# Reshaping an antibody interface against a fungal carrier domain

The target is the carrier domain of nonribosomal peptide synthetase 4 from Gibberella zeae.

Target sequence: APASDMEKQLASMWAHVLNVDANTIGVEDHFFRLGGDSIAAMQLVTLARKSNINLTVTGVFQKGSLLDMAQSALPLS

Starting antibody Fv, numbered sequentially along each chain: VH: EVKLVESGGDLVKPGGSLKLSCAASGFTFSSYHMSWVRQTPDKRLEWVATIYDDGSDIYYPDSVKGRFTISRDNAKNTLYLQIDSLKSEDTAIYFCARIFDDYGMDYWGQGTSVTVSS VL: DIVMTQSPATLSVTPGDRVSLSCRASQTGFMLVHWYQQKSHESPRLLIKFNSVLDSGIPSRFSGSGSGSDFTLSINSVEPEDVGVYYCQNAIEFPITFGGGTKLEIK

A model of the two together, with the target as the first chain:
Amino acid sequence: APASDMEKQLASMWAHVLNVDANTIGVEDHFFRLGGDSIAAMQLVTLARKSNINLTVTGVFQKGSLLDMAQSALPLS
Amino acid sequence: EVKLVESGGDLVKPGGSLKLSCAASGFTFSSYHMSWVRQTPDKRLEWVATIYDDGSDIYYPDSVKGRFTISRDNAKNTLYLQIDSLKSEDTAIYFCARIFDDYGMDYWGQGTSVTVSS
Amino acid sequence: DIVMTQSPATLSVTPGDRVSLSCRASQTGFMLVHWYQQKSHESPRLLIKFNSVLDSGIPSRFSGSGSGSDFTLSINSVEPEDVGVYYCQNAIEFPITFGGGTKLEIK
């Protein structure tokens, strides 16, 4: 289960973009295995920017799990 | 209305130097990473430098490392490329490009021509 | 460095033809590509991003597909204005690398 503030915030965004229940998202889940695609990744990046979280589509593809994404996320300066 | 305009290309001798400029308008320049890409006479595209939005990170391919210096002045909305120790293989059209995501280029300038000839 | 190999080098077609342009990456793992179009005497233009997403304003006759190391740009009915050179680009790491290009021409 997500534990950190960043993990919980990203899980909520994943849930919104993927149209799934946030309670079903674990820290070792992978965005694309839950049904995400390039368009969903673009939507996730847009949503993250509104929350001052610096993600890229390439980063979403390269970061394997919610935990990995949370550890690599940088706030926008 | 995003616009990138390169300048400073010229005919130079081997061993010479040039400084290229790219004037940016129509977007918040300081929020975007920027790159230089060159097109050689055989029409191949070769990336030559990237600088991050705040100037903190800079990347070059091995072919130009040590000879090329990318820089930016966010107050003037201008990107620069200093090209030193010019070689004949540096002959190309040099494009300024705006980076989207990490590696893609969504807007390109018209290019400025550099010819290195003895 | 990731080498991007495009084929064919030149493709001669008739307007209305369906065409496919190939791009292969030297890497066998995860891969993303962008595609660019360059018309005569112009700078490159972003066409397709992230393998398959059309950039804003690009006609729907263009599409991108592929995964792994093999990627395809398709034009389902070629128009005369599509003449130009098409480049694929490694979109996952430095150094940024481009394929050698495919020239599309009308016979």

Every structure described here, and every gain, loss or tie, is a computed estimate rather than a measurement.

## The CDR-L1 and CDR-L2 loops

Trial 1 pairs VL p.Phe50Ser with VL p.Ser52Tyr, and it underperforms the starting design in silico. In CDR-L2, Phe50 rests against the target's Met42 and Val57, while Ser52 only grazes target Ser38. The variant cannot be placed reliably, so its contacts are unknown. Serine probably covers those greasy side chains poorly, though the bulky new tyrosine could also interfere.

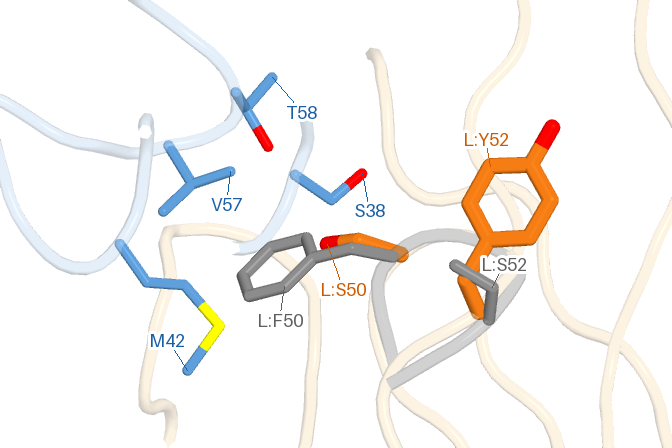
VL p.Phe50Ser and p.Ser52Tyr are laid onto the earlier pose near target Ser38, Met42, Val57 and Thr58, with old side chains gray, new ones orange and target residues blue. Throughout, dashed lines are the polar contacts of just the one model drawn; only those that persist from model to model count as bonds in the text.

In trial 2, VH p.Asp102Asn, VL p.Leu32Arg and VL p.Phe50Leu are together predicted to diminish binding. Asp102, in CDR-H3, hydrogen-bonds to target Thr56, and Leu32, in CDR-L1, leans on target Thr58. The swaps remove a negative charge, put a positive one at a packing site and shrink Phe50. With no trustworthy pose, we cannot say which matters most.

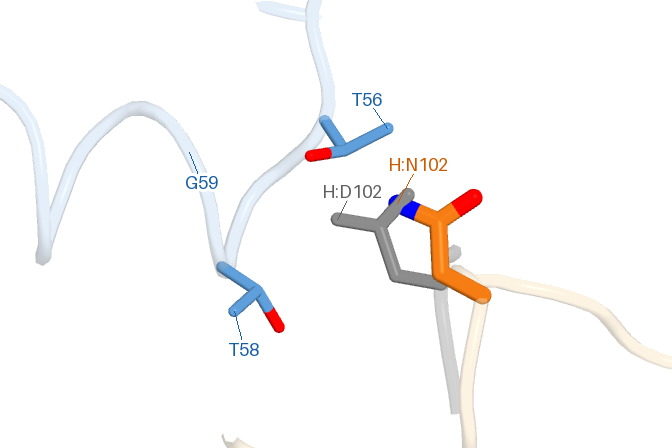
VH p.Asp102Asn is overlaid on the earlier pose beside target Thr56, Thr58 and Gly59.

Trial 3 combines VL p.Phe30His and VL p.Phe50Ile, which is expected to hurt. Phe30, in CDR-L1, lies against target Phe61 and Gln62, and the variant's position is again uncertain. Isoleucine keeps position 50 hydrophobic, so if the loss arises there, the ring's size and flat shape may count as well.

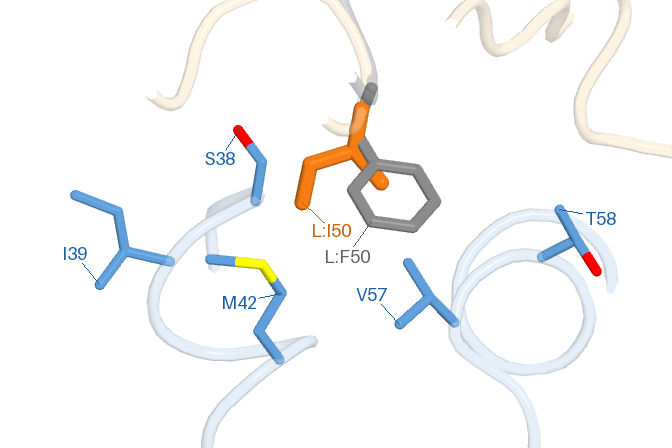
VL p.Phe50Ile appears with target Ser38, Ile39, Met42, Val57 and Thr58.

VL p.Phe30Arg, p.Leu32Ile and p.Val53Ile make up trial 4, which underperforms in silico. These swaps alter residues touching target Phe61 and Gln62, Thr58, and Met42, respectively, and no dependable pose emerges. The isoleucines look conservative, but a shifted branch or an extra carbon can spoil a close fit, and arginine adds charge. The starting design remains the running best.

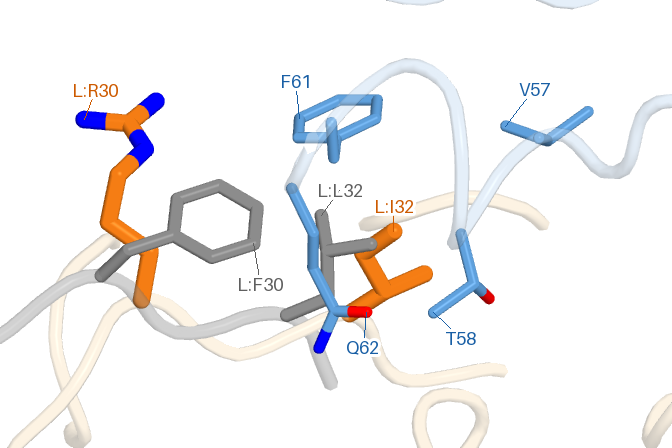
VL p.Leu32Ile and p.Phe30Arg are shown near target Val57, Thr58, Phe61 and Gln62.

## The CDR-H3 loop

Trial 5 is VH p.Ile99Val alone, and predicted binding is essentially unchanged. Neither side chain keeps a lasting contact with the target, which fits the indifference to losing one carbon. The swap is left behind.

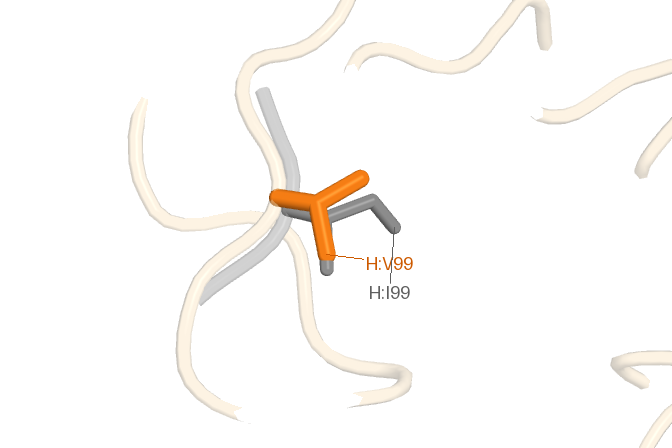
VH p.Ile99Val is shown with no target residue near enough to draw.

Trial 6, VH p.Asp102Glu, outperforms the running best in silico. Aspartate hydrogen-bonds to and sits against target Thr56. Glutamate does both and also reaches target Thr58. Its extra methylene seems to add packing while preserving the carboxylate's interaction. Because this swap comes alone, it earns the credit, and Glu102 joins the running best.

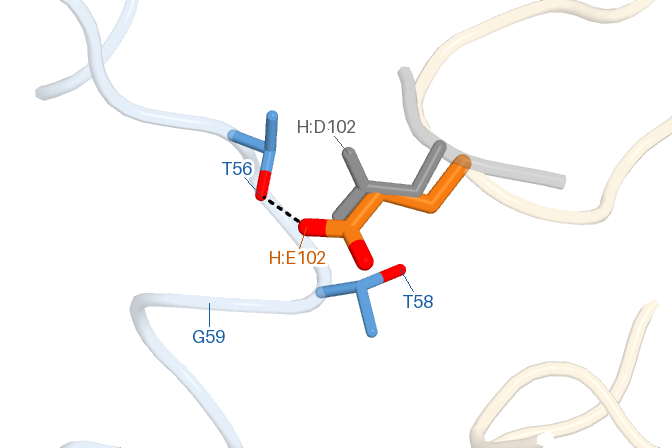
VH p.Asp102Glu is drawn beside target Thr56, Thr58 and Gly59.

## The surface around target Phe61, Thr58 and Met42

With VL p.Phe30Gly, trial 7 comes out about level in silico. In the running best, Phe30 touches target Phe61. Glycine gives that up, while VL Ile92 in CDR-L3 gains packing against target Gln62. Either the new contact compensates or the ring contributes little, so Phe30 appears dispensable. Still, a tie is not carried forward.

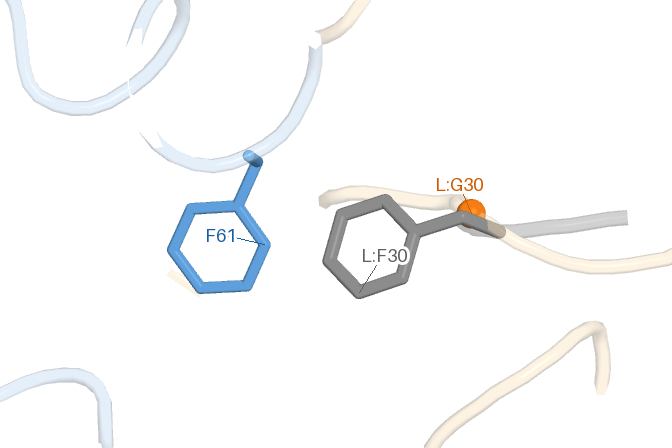
VL p.Phe30Gly is shown next to target Phe61.

Trial 8 brings VL p.Phe30Leu, p.Leu32Glu and p.Val53Trp, and is predicted to diminish binding sharply. The original residues meet target Phe61, Thr58 and Met42, respectively, but the variant has no convincing placement. Since position 30 tolerates even glycine, suspicion leans toward the charge at 32 or the large indole at 53, though neither is tested alone.

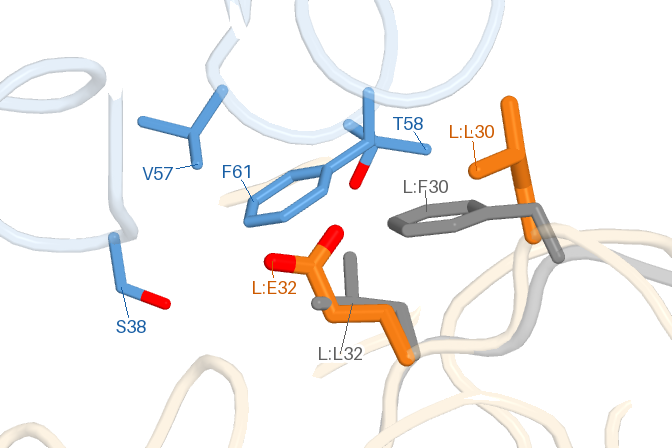
VL p.Leu32Glu and p.Phe30Leu are superposed on the earlier pose by target Ser38, Val57, Thr58 and Phe61.

In trial 9, VH p.Asp101Thr with VL p.Leu32Asp is expected to hurt badly. Asp101, in CDR-H3, nestles against target Thr56 and Val57. It hydrogen-bonds to the backbone of Val57 and Thr58, and to the Thr58 side chain. These two residues begin a helix, where exposed backbone NH groups typically welcome a carboxylate. Neutral threonine probably cannot reproduce that network, and aspartate at VL 32 replaces a nonpolar contact with Thr58. The resulting pose is too uncertain to check either idea.

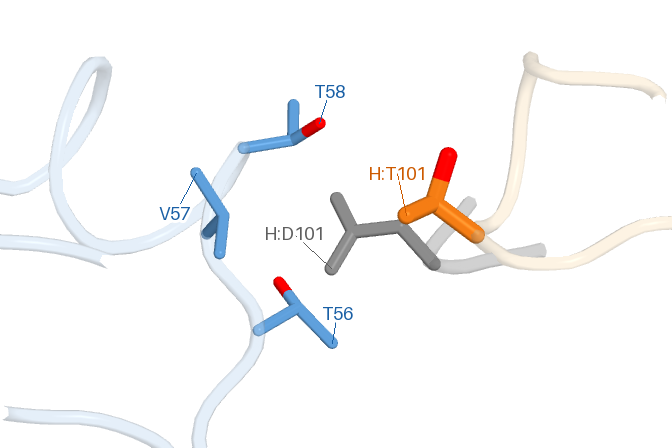
VH p.Asp101Thr is laid onto the earlier pose with target Thr56, Val57 and Thr58.

Trial 10 couples VL p.Lys49Tyr with VL p.Phe50Leu and underperforms by a wide margin in silico. Lys49, a framework residue, just brushes target Met42. Phe50 covers target Met42 and Val57, and in the running best its backbone also hydrogen-bonds to target Ser38. The variant's contacts are unresolved, but a tyrosine next door does not appear to make up for the missing ring.

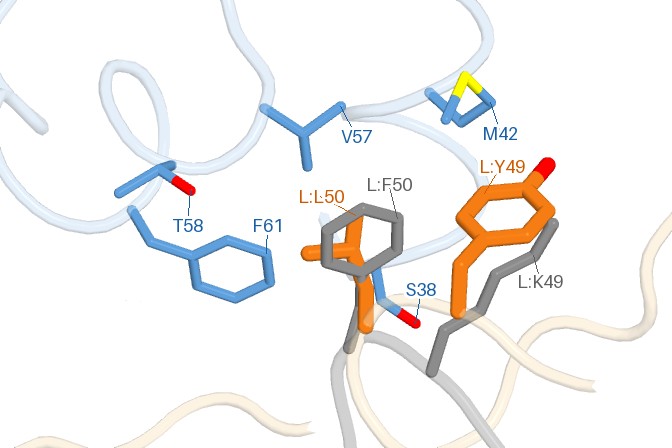
VL p.Phe50Leu and p.Lys49Tyr appear with target Ser38, Met42, Val57, Thr58 and Phe61.

VH p.Glu102Asp, VL p.Lys49Asn and VL p.Phe50Asn form trial 11, predicted to diminish binding greatly. The first swap undoes the extension that reached target Thr58, and the others put polar amides where the binder met target Met42 and Val57. No reliable pose results. Every variant lacking Phe50 has fallen behind, although each carries other swaps too.

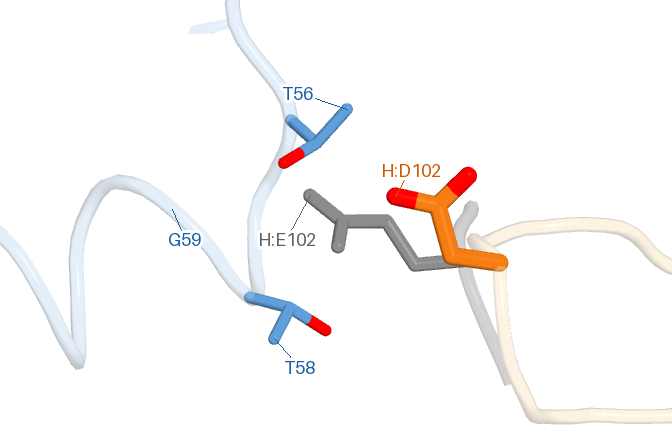
VH p.Glu102Asp is overlaid on the earlier pose near target Thr56, Thr58 and Gly59.

## The surrounding loops and CDR-H3

Trial 12 introduces VH p.His33Asn, VH p.Tyr52Lys and VL p.Phe30Thr, and is predicted to boost binding substantially. The VH positions, in CDR-H1 and CDR-H2, make no persistent target contact before or after. VL Thr30 touches target Phe61 as phenylalanine did, and VL Ile92 gains packing against target Gln62. That same gain accompanied a mere tie in trial 7, so the contacts do not explain so large an effect. All three swaps enter the running best, with none singled out.

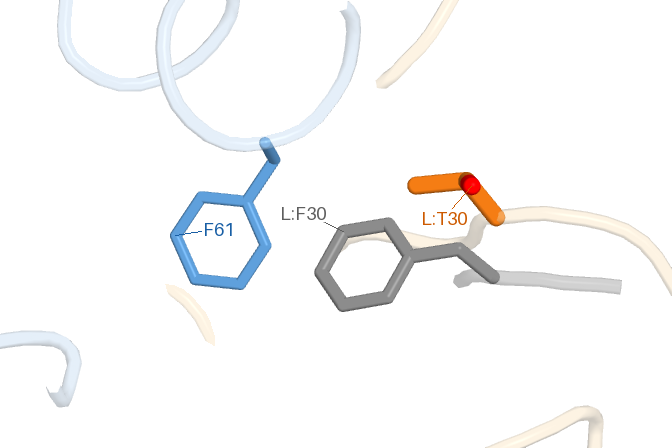
VL p.Phe30Thr is drawn beside target Phe61.

VL p.Ile96Pro, in trial 13, is expected to make no real difference. This CDR-L3 position stays off the target with either side chain. VL Ile92 picks up contact with target Phe61, but without a predicted benefit, and Ile96 stays.

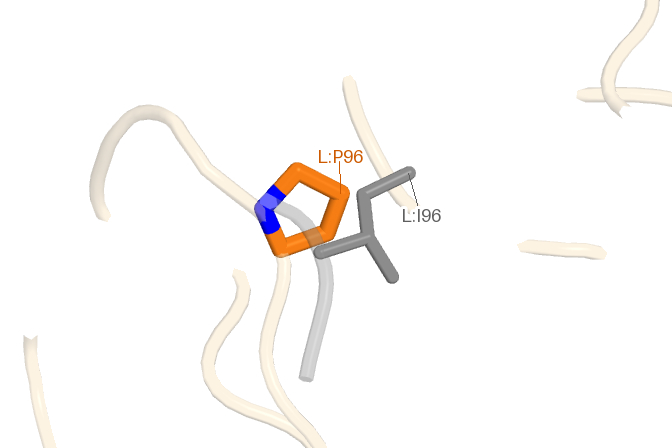
VL p.Ile96Pro is shown without target residues, as none lies close enough.

Trial 14 joins VH p.Asp101Ile to VL p.Thr30Pro and heavily underperforms the running best in silico. Isoleucine's side chain cannot form the hydrogen bonds that Asp101 makes with target Val57 and Thr58. Proline replaces the threonine touching target Phe61 and may constrain CDR-L1. The variant cannot be positioned with confidence, but the parallel with trial 9 suggests that the lost carboxylate matters.

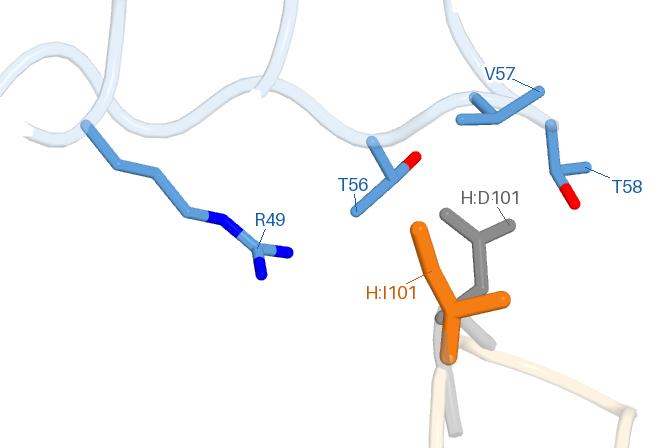
VH p.Asp101Ile is superposed on the earlier pose among target Arg49, Thr56, Val57 and Thr58.

In trial 15, VH p.Ile99Val with VH p.Tyr103Ser is expected to help. Position 99 stays out of contact, and Ser103 gives up the tyrosine's packing against target Thr58, so the contacts offer no explanation. Valine alone was neutral in an earlier background, which hints at the serine or the combination, perhaps through a change in how CDR-H3 sits. Both swaps are kept.

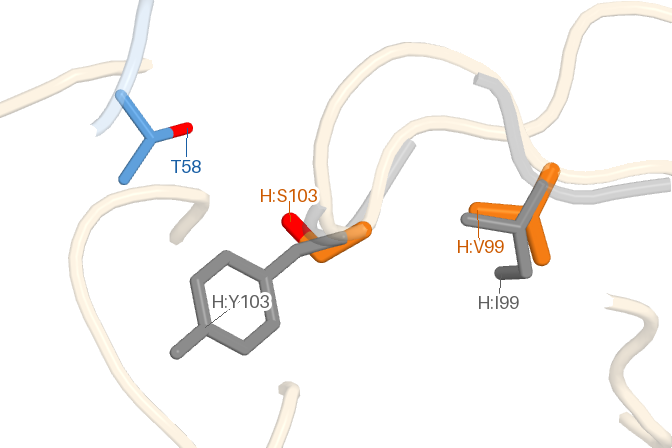
VH p.Tyr103Ser and p.Ile99Val are shown with target Thr58.

## The assembled interface

The design from trial 15 is the overall best. It carries VH p.His33Asn, p.Tyr52Lys, p.Ile99Val, p.Asp102Glu and p.Tyr103Ser, plus VL p.Phe30Thr. It far outperforms the start in silico, though its modelled interface is only moderately certain.

Final sequences: VH: EVKLVESGGDLVKPGGSLKLSCAASGFTFSSYNMSWVRQTPDKRLEWVATIKDDGSDIYYPDSVKGRFTISRDNAKNTLYLQIDSLKSEDTAIYFCARVFDESGMDYWGQGTSVTVSS VL: DIVMTQSPATLSVTPGDRVSLSCRASQTGTMLVHWYQQKSHESPRLLIKFNSVLDSGIPSRFSGSGSGSDFTLSINSVEPEDVGVYYCQNAIEFPITFGGGTKLEIK

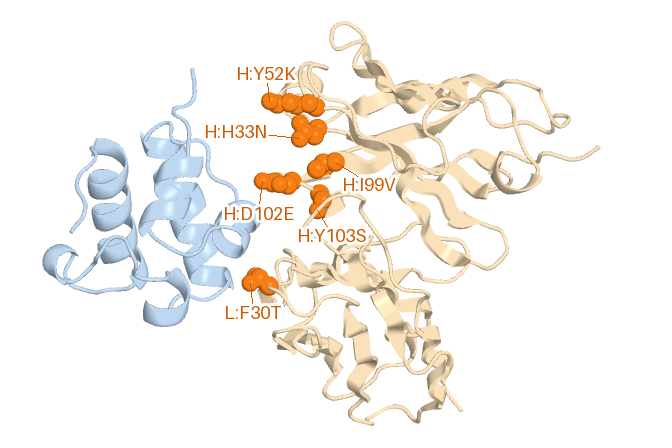
The whole final complex shows the target in pale blue and the binder in pale orange, with side chains that differ from the start as orange spheres.

## What this target wants from a binder

The predictions favor two carboxylates at the target's Thr56 to Thr58 stretch. VH Asp101 hydrogen-bonds to the start of the helix, while VH Glu102 holds Thr56 and reaches Thr58. Glutamate over aspartate at 102 is the only gain traced to a single swap.

Alongside these, the models favor nonpolar cover. VL Phe50 lays an aromatic ring over target Met42 and Val57, and compact VL Val53 meets Ser38, Ile39 and Met42. VL Leu32 fits against target Thr58 and Phe61, while VL Ile92 rests on Phe61 and Gln62 and hydrogen-bonds to Gln62 through its backbone. Rings appear unnecessary at VL 30 and VH 103, where the best design has threonine and serine.

The predictions argue against removing the VH Asp101 carboxylate, replacing VL Phe50, putting a charge at VL 32 or enlarging VL Val53. Each of those changes comes bundled with other swaps, so these cautions rest on recurring patterns rather than isolated tests.